# Side-chain swaps in a minibinder against a peroxiredoxin

The target is a thioredoxin-dependent peroxiredoxin from a Burkholderiales bacterium, a type of enzyme that reduces peroxides.

Target sequence: MPPMKLNELLDAYRCCTETDLPPAERSVLLHELDELRRAEWLGKSLRAGDLAPDFVLPDCAGAGARLGDALRDGPIVLKFYRGRWCPFCTLELRAYQRLLPEIRALGAELIALSPQNEQETAFNRDRDHLRFPMLTDVDNCIAGQFGITYEVTDELRRLYESTGMDLTRTNAASTWTVPLPAVYLIAQDRRITWSYVDPDYLHRAEPETVIAELRRLQRR

The site spans the target's N-terminal region, including L9, Y13, C16 and D20, and nearby helices bearing L91, R94, R98 and R127. The binder is helical and has 89 residues.

Starting design: GRKKGMKQLKKLFEQFYDAFSKSDRKMFEKLLKFFGKKPKNSEDELEAFYIMLDALEKMARRIKDPERKKEMRKELKNLVKEAEKEKEE

Predicted complex (target, then binder):
Amino acid sequence: MPPMKLNELLDAYRCCTETDLPPAERSVLLHELDELRRAEWLGKSLRAGDLAPDFVLPDCAGAGARLGDALRDGPIVLKFYRGRWCPFCTLELRAYQRLLPEIRALGAELIALSPQNEQETAFNRDRDHLRFPMLTDVDNCIAGQFGITYEVTDELRRLYESTGMDLTRTNAASTWTVPLPAVYLIAQDRRITWSYVDPDYLHRAEPETVIAELRRLQRR
Amino acid sequence: GRKKGMKQLKKLFEQFYDAFSKSDRKMFEKLLKFFGKKPKNSEDELEAFYIMLDALEKMARRIKDPERKKEMRKELKNLVKEAEKEKEE
């Protein structure tokens, strides 16, 4: 039997975790998704054909990592994620980790960005044995330039706070703003050759699709 | 390795059962039923372990009793350290 596709895994996880939530909590989650679906992200986000902005962001040790420097060695798979608090992001990052050898065999590197502070990012990396660069996007500066940020709704924020979760402490800036989960394939000239951004953050690009698009890029 | 770690996670859930909310108990049991079945390969086994571990860590943060919360988080830390040593072998 072939391994479960990422989106099948995410859907199974959601069904297991949301079916028996108290109705009020389930409504808060559904309202958040409805708000995101109604938001007009298409046309405002960067996509294939656009130039990716260069950046320098801190890694887990506080050292600056520059996109332009990384691109000298090959194309970059740039992954935006919300943080370790998001189980769907965690499942996705582990899926990318499993395919990391194939990404590297194609001459590329994976770099992941989130608003998480450096300490949370190091814990994230170590817990899940992630072996790709994970950078702190302070105050969503880079996600904002990609046009993919949003603020968690007040009602969902209050629900999270009631369980002891406070993104203003786990993010590098004091904010409940997070990126839409997104993936960009960036060629060595900083052109975006392919991207996936879905307002429904429960849907992700399959990592195998990213591999296929990387192969298309590297055939030249 | 991962079979031993999954057994330890189940034991920890049972040990702290009364400290969890009703919805957290149901969530864990559903996750275990779906993902905790005997996996067909080592990749599925490892992912199931991480899914159950992640779930239990989130549930531990939601424990209201501060002494039980601290105790459970300590037990989870120990379990992760043991699982990491077994992975490397």

Nothing here has been made or assayed: all structures and binding effects are predictions. Each mutant is built from and compared with the reference, the best design so far. Swaps are always in the binder.

## K to T at position 30, E to Q at 47, L to W at 53, R to S at 62

Problem: On helix 2, K30 pairs with target D20. On helix 3, E47 pairs with target R94 and R98, while L53 and R62 touch target R127 and T163. How does the mutant fare?

Solution: It comes out far behind in the prediction, with no reliable placement. Removing charges from two salt-bridging positions may contribute.

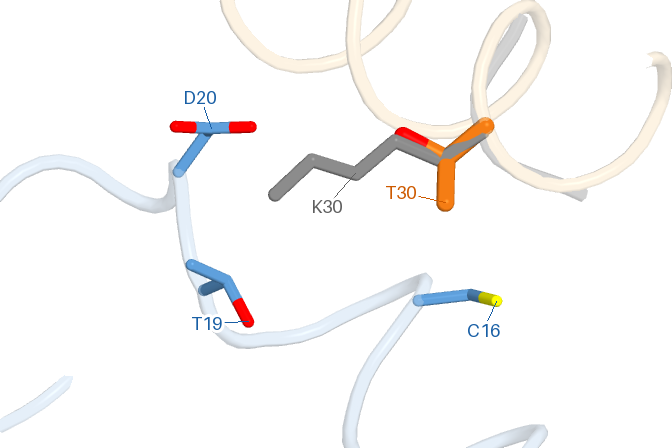
K to T at position 30, overlaid on the reference pose near target C16 and D20, with the old side chain gray, the new orange and target residues blue. The close-ups each come from a single predicted structure, whose polar contacts are dashed; the text goes by what most predictions agree on, which may be fewer bonds.

## E to D at position 47, Y to D at 50, E to Y at 57, R to E at 62

Problem: E47 and Y50 meet target R94, E57 pairs with target R84 and R127, and R62 touches target T163. What does rearranging these charges do?

Solution: Predicted binding is far worse, and the pose is uncertain. New acids apparently cannot offset the disturbed contacts.

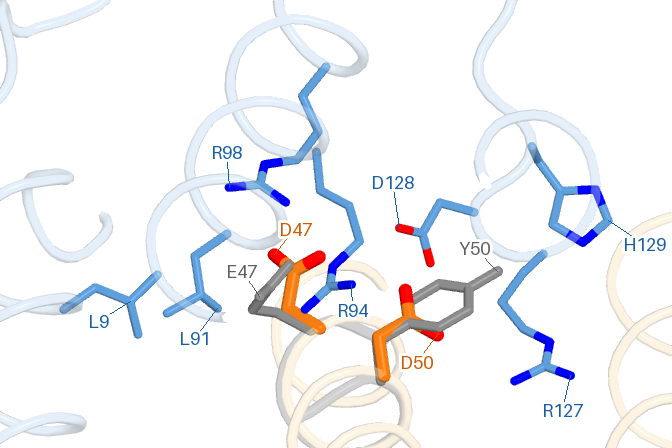
E to D at position 47 and Y to D at 50, overlaid on the reference pose near target R94 and R98.

## F to W at position 34, E to D at 47, R to A at 62, V to A at 80

Problem: F34 lies against target M4, A12 and C16, E47 meets target L9, R94 and R98, and R62 touches target T163. V80 has no lasting partner. What follows?

Solution: The mutant falls far behind in the prediction. W34 keeps the same partners, but A62 has none and D47 retains only target R98. Aspartate's shorter reach may be costly.

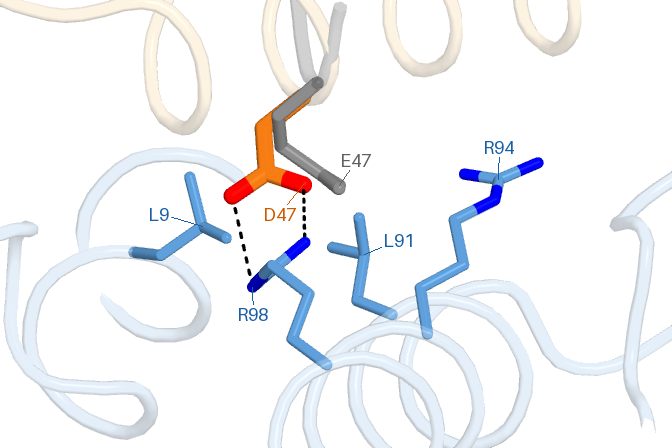
E to D at position 47, with target L9, R94 and R98.

## S to R at position 23, K to R at 30, N to V at 41, K to A at 87

Problem: S23 grazes target D20, K30 meets target C16 and D20, loop residue N41 has no partner, and K87 touches target H129. Ahead or behind?

Solution: This mutant comes out ahead in the prediction and becomes the reference. R23 pairs with target E25, and R30 adds target T19 to its contacts. V41 brushes target M1, while A87 loses contact. Long, positive side chains plausibly suit this acidic patch, though no swap is isolated.

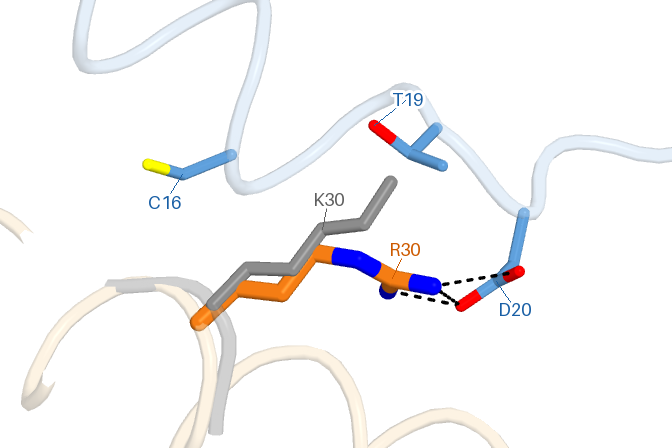
K to R at position 30, with target C16, T19 and D20.

## F to I at position 35, E to T at 43, I to V at 51, D to E at 54

Problem: F35 covers target L9, A12 and Y13, and I51 touches target Y13 and L91. E43 meets target R98, and D54 pairs with target R94 and R127. What is the effect?

Solution: The mutant is predicted to bind far worse. I35 and T43 lose contact, and V51 keeps only target L91. E54 hydrogen-bonds to target T90 but gives up R94. Lost hydrophobic packing and ion pairing probably outweigh the additions.

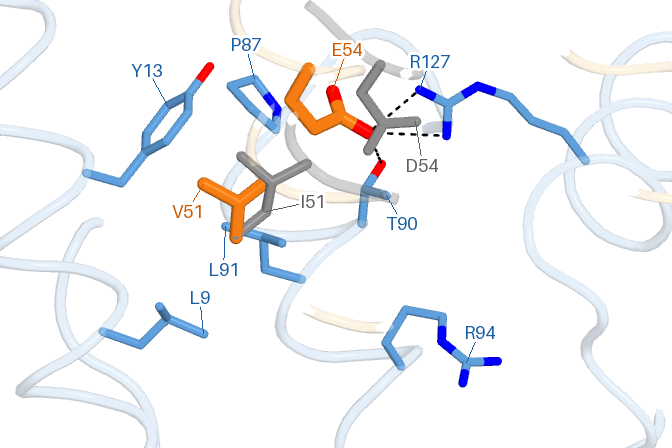
D to E at position 54 and I to V at 51, with target Y13, T90, L91 and R94.

## F to Y at position 35, I to T at 51, L to A at 53, E to Q at 89

Problem: F35 and I51 flank target Y13, L53 rests on target R127, and E89 has no partner. How do these swaps fare?

Solution: They land far behind in the prediction, without a dependable pose. Two added hydroxyls and a trimmed leucine may weaken nonpolar packing.

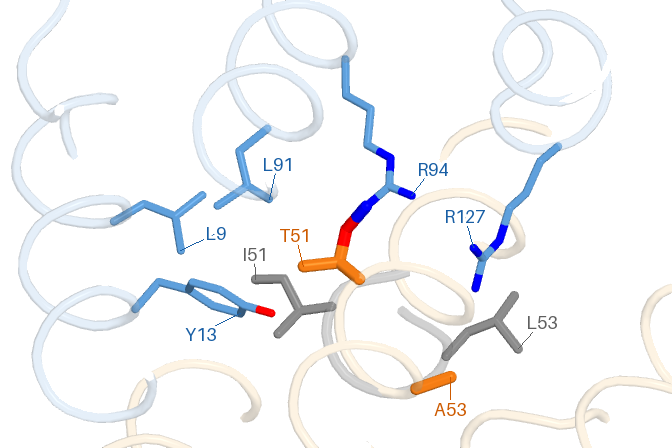
I to T at position 51 and L to A at 53, with target Y13, L91 and R127.

## F to Y at position 13, I to V at 51, K to M at 58, V to Q at 80

Problem: Binder F13 and V80 make no lasting contact. I51 touches target Y13 and L91, and K58 grazes target W85 and P87. What changes?

Solution: The prediction is about level, and the reference stays. V51 keeps target Y13, M58 brushes it, and Q80 grazes target R127. Valine seems tolerable at 51, so it may not explain the earlier drop.

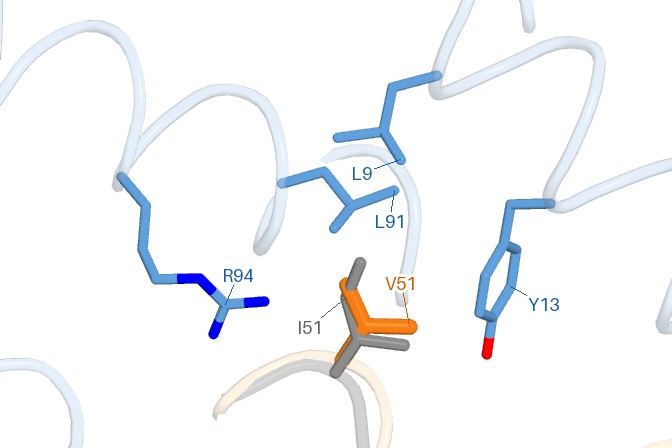
I to V at position 51, with target Y13 and L91.

## K to F at position 26, F to Y at 35, E to D at 57, K to R at 58

Problem: K26 touches target D20, F35 covers target L9, A12 and Y13, E57 pairs with target R127, and K58 grazes target W85. Better or worse?

Solution: Far worse, according to the prediction. Yet Y35 and R58 gain hydrogen bonds to the target backbone, and D57 adds a salt bridge to target R84. F26 only skims target D20. The contacts do not readily explain the drop.

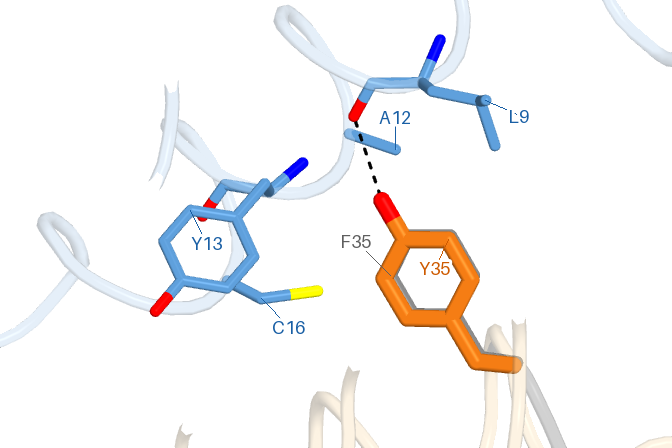
F to Y at position 35, with target L9, A12 and Y13.

## K to L at position 26, E to D at 47, Y to F at 50, K to M at 58

Problem: K26 touches target D20, E47 meets target L9, R94 and R98, Y50 lies on target R94, and K58 grazes target W85. What results?

Solution: Predicted binding drops sharply. D47 keeps both salt bridges but trades target L9 for L91, and F50 adds contacts. Binder F35 loses target A12 and Y13, suggesting that the fit has shifted.

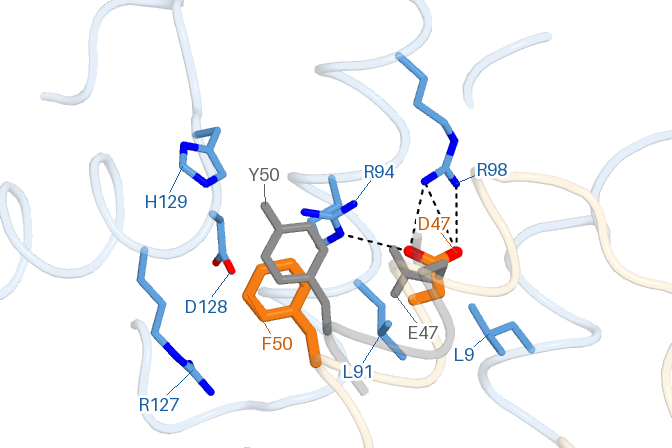
E to D at position 47 and Y to F at 50, with target L91, R94 and R98.

## M to A at position 27, L to M at 53, E to G at 57, E to D at 84

Problem: M27 rests on target T17, L53 and E57 meet target R127, and helix 4's E84 grazes target H129. Where does this mutant land?

Solution: It trails far behind in the prediction, its placement unresolved. Alanine offers less packing surface, and glycine removes an acid and may loosen helix 3.

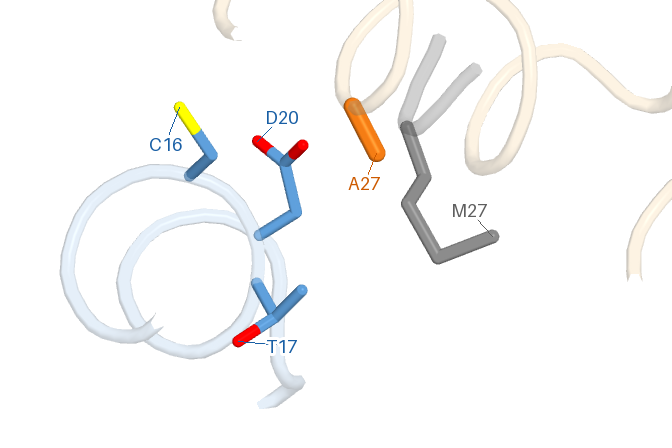
M to A at position 27, with target C16, T17 and D20.

## K to N at position 26, M to E at 27, K to T at 40, L to A at 53

Problem: K26, M27, K40 and L53 touch target D20, T17, M1 and R127, respectively. What is predicted?

Solution: Binding is expected to be far worse, and no trustworthy pose emerges. Removing a positive charge and adding a negative one near target D20 could be unfavorable.

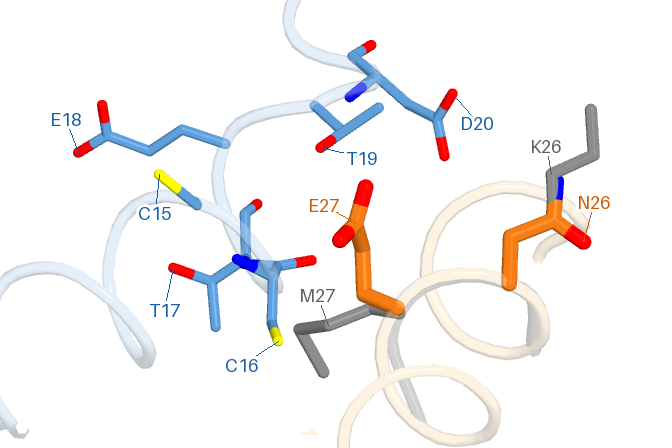
M to E at position 27 and K to N at 26, overlaid on the reference pose near target T17 and D20.

## F to M at position 35, D to L at 44, E to K at 47, L to T at 53

Problem: F35 covers target L9, A12 and Y13, D44 touches target P3, E47 pairs with target R94 and R98, and L53 meets target R127. What happens?

Solution: The prediction puts this mutant far behind and cannot place it reliably. K47 would face two arginines, so repulsion is a plausible contributor.

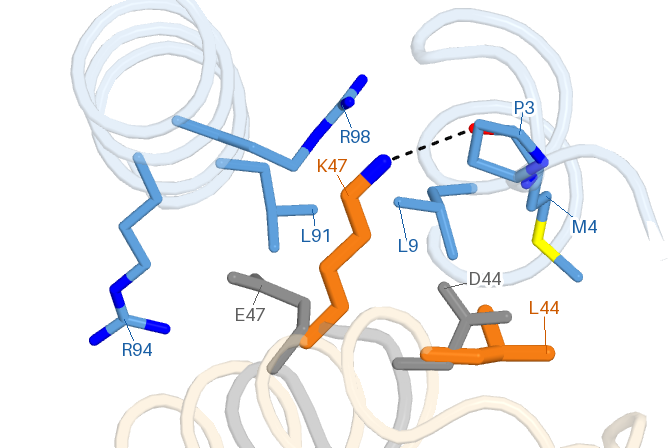
E to K at position 47 and D to L at 44, with target P3, R94 and R98.

## R to S at position 30, E to W at 47, E to W at 57, E to T at 84

Problem: R30 pairs with target D20, E47 with target R94 and R98, and E57 with target R127. E84 grazes target H129. How does the mutant compare?

Solution: It is predicted to bind far worse, with an uncertain pose. Tryptophans can stack on arginines, but probably cannot replace these ion pairs.

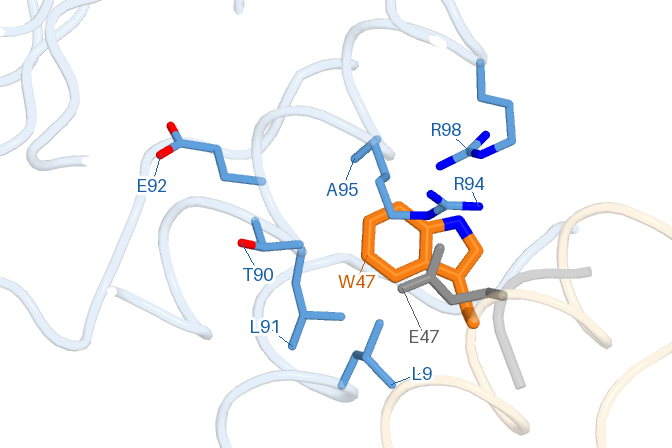
E to W at position 47, with target R94 and R98.

## L to F at position 31, K to M at 58, E to H at 84, E to D at 88

Problem: L31 lies on target Y13, C16 and T17. K58 grazes target W85, E84 grazes target H129, and E88 has no partner. Which way does this go?

Solution: The mutant is predicted to bind better and becomes the reference. F31 keeps the same partners, and M58 brushes target Y13 and T17. H84 hydrogen-bonds to the backbone of target R127, and D88 to target H129. Binder F35 loses target L9 and Y13. The larger side chain at 31 and the new bonds may share the credit.

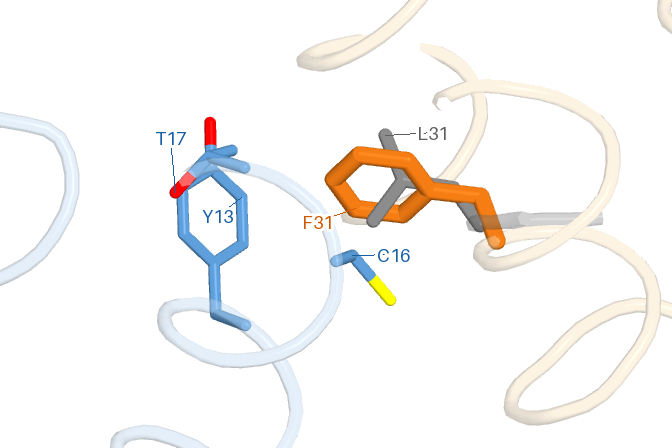
L to F at position 31, with target Y13, C16 and T17.

## F to V at position 34, E to Q at 43, Y to H at 50, E to N at 57

Problem: F34 covers target A12, C15 and C16, E43 touches target P3, Y50 meets target R94 and D128, and E57 pairs with target R127. What follows?

Solution: This one comes out behind in the prediction. V34 keeps only target C16, H50 only target R94, and N57 nothing, while Q43 moves to target R98. Binder F35 regains contacts, apparently too little to compensate.

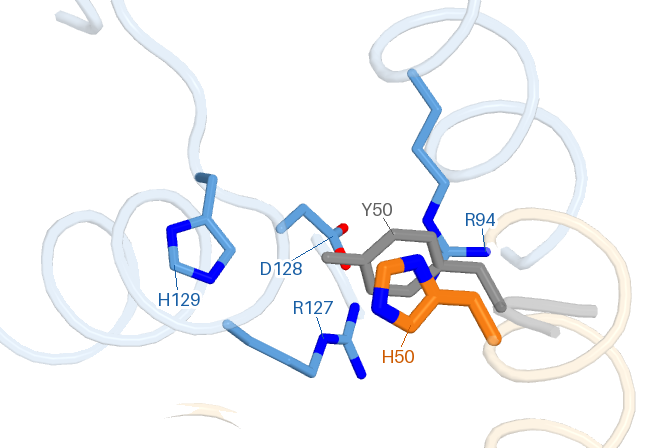
Y to H at position 50, with target R94 and D128.

## R to Y at position 23, F to Y at 31, E to Y at 43, Y to F at 50

Problem: R23 pairs with target E25, F31 lies on target Y13, C16 and T17, E43 touches target P3, and Y50 meets target R94. What do these rings do?

Solution: Predicted binding falls steeply, and the pose is unreliable. Losing a salt bridge and possibly burying a hydroxyl at 31 could both hurt.

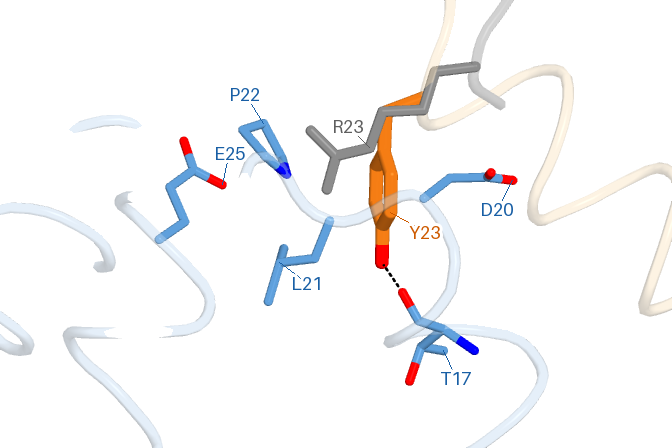
R to Y at position 23, with target L21, P22 and E25.

## R to V at position 23, R to N at 30, D to W at 44, R to I at 61

Problem: R23 and R30 pair with target E25 and D20, D44 hydrogen-bonds to the backbone of target M4, and R61 has no partner. Ahead or behind?

Solution: The mutant is predicted to bind worse. V23 merely touches target D20, N30 hydrogen-bonds to it, and W44 rests on target M4 without the bond. Neutral contacts seem a poor trade for two salt bridges.

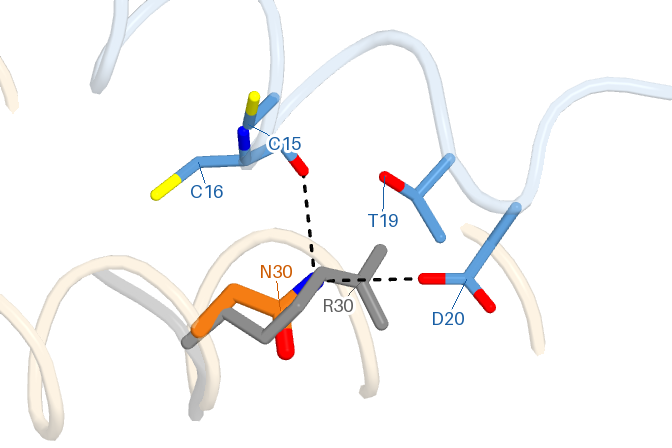
R to N at position 30, with target C16 and D20.

## E to Q at position 47, I to Q at 51, L to F at 53, D to T at 88

Problem: E47 pairs with target R94, I51 touches target Y13 and L91, L53 meets target R127, and D88 hydrogen-bonds to target H129. What is the outcome?

Solution: It ends up far behind in the prediction, with no settled placement. The glutamines remove a charge and make a hydrophobic contact polar, both plausible costs.

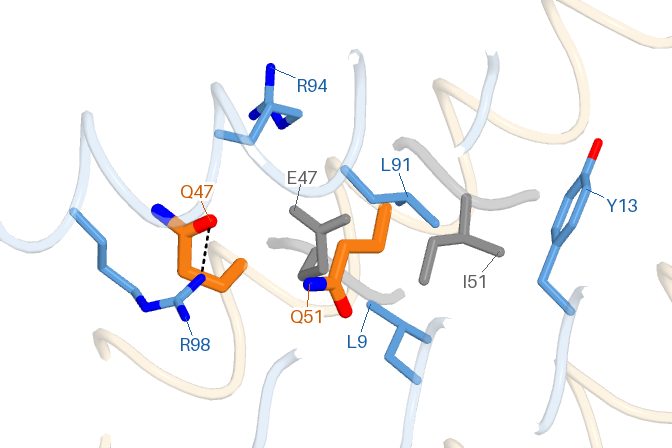
E to Q at position 47 and I to Q at 51, with target Y13, L91 and R94.

## What this target wants

The best design carries R23, R30, F31, V41, M58, H84, A87 and D88. It comes out ahead of the start in the prediction, with a confidently modelled interface.

Final design: GRKKGMKQLKKLFEQFYDAFSKRDRKMFERFLKFFGKKPKVSEDELEAFYIMLDALEMMARRIKDPERKKEMRKELKNLVKEAHKEADE

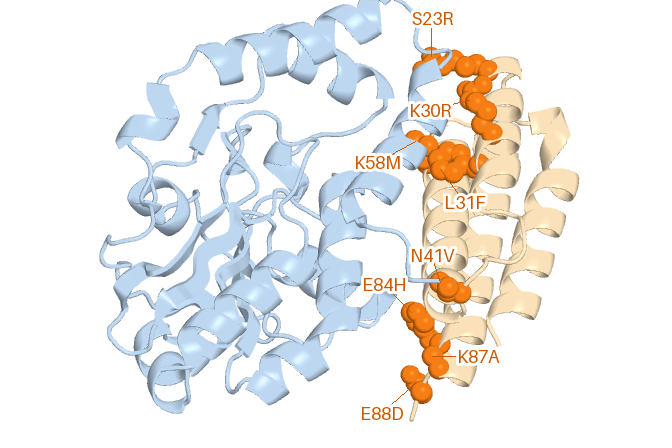
The final complex, with the target pale blue, the binder pale orange and changed side chains as orange spheres.

Because swaps come in groups, single-position lessons remain inferences. On binder helix 2, the predictions favor positive side chains at 23, 26 and 30, facing target E25 and D20. They also favor hydrophobic M27, F31, F34 and F35 along the target helix from A12 to T17.

On helix 3, they favor acidic E47, D54 and E57 against target R94 and R127, supported by Y50, L53 and a branched nonpolar residue at 51. Near the binder's end, H84 and D88 supply hydrogen bonds to target R127 and H129.

The predictions argue against removing these charges or making the hydrophobic contacts polar. Every mutant that alters F35, E47 or L53 comes out far behind, even when that swap is conservative.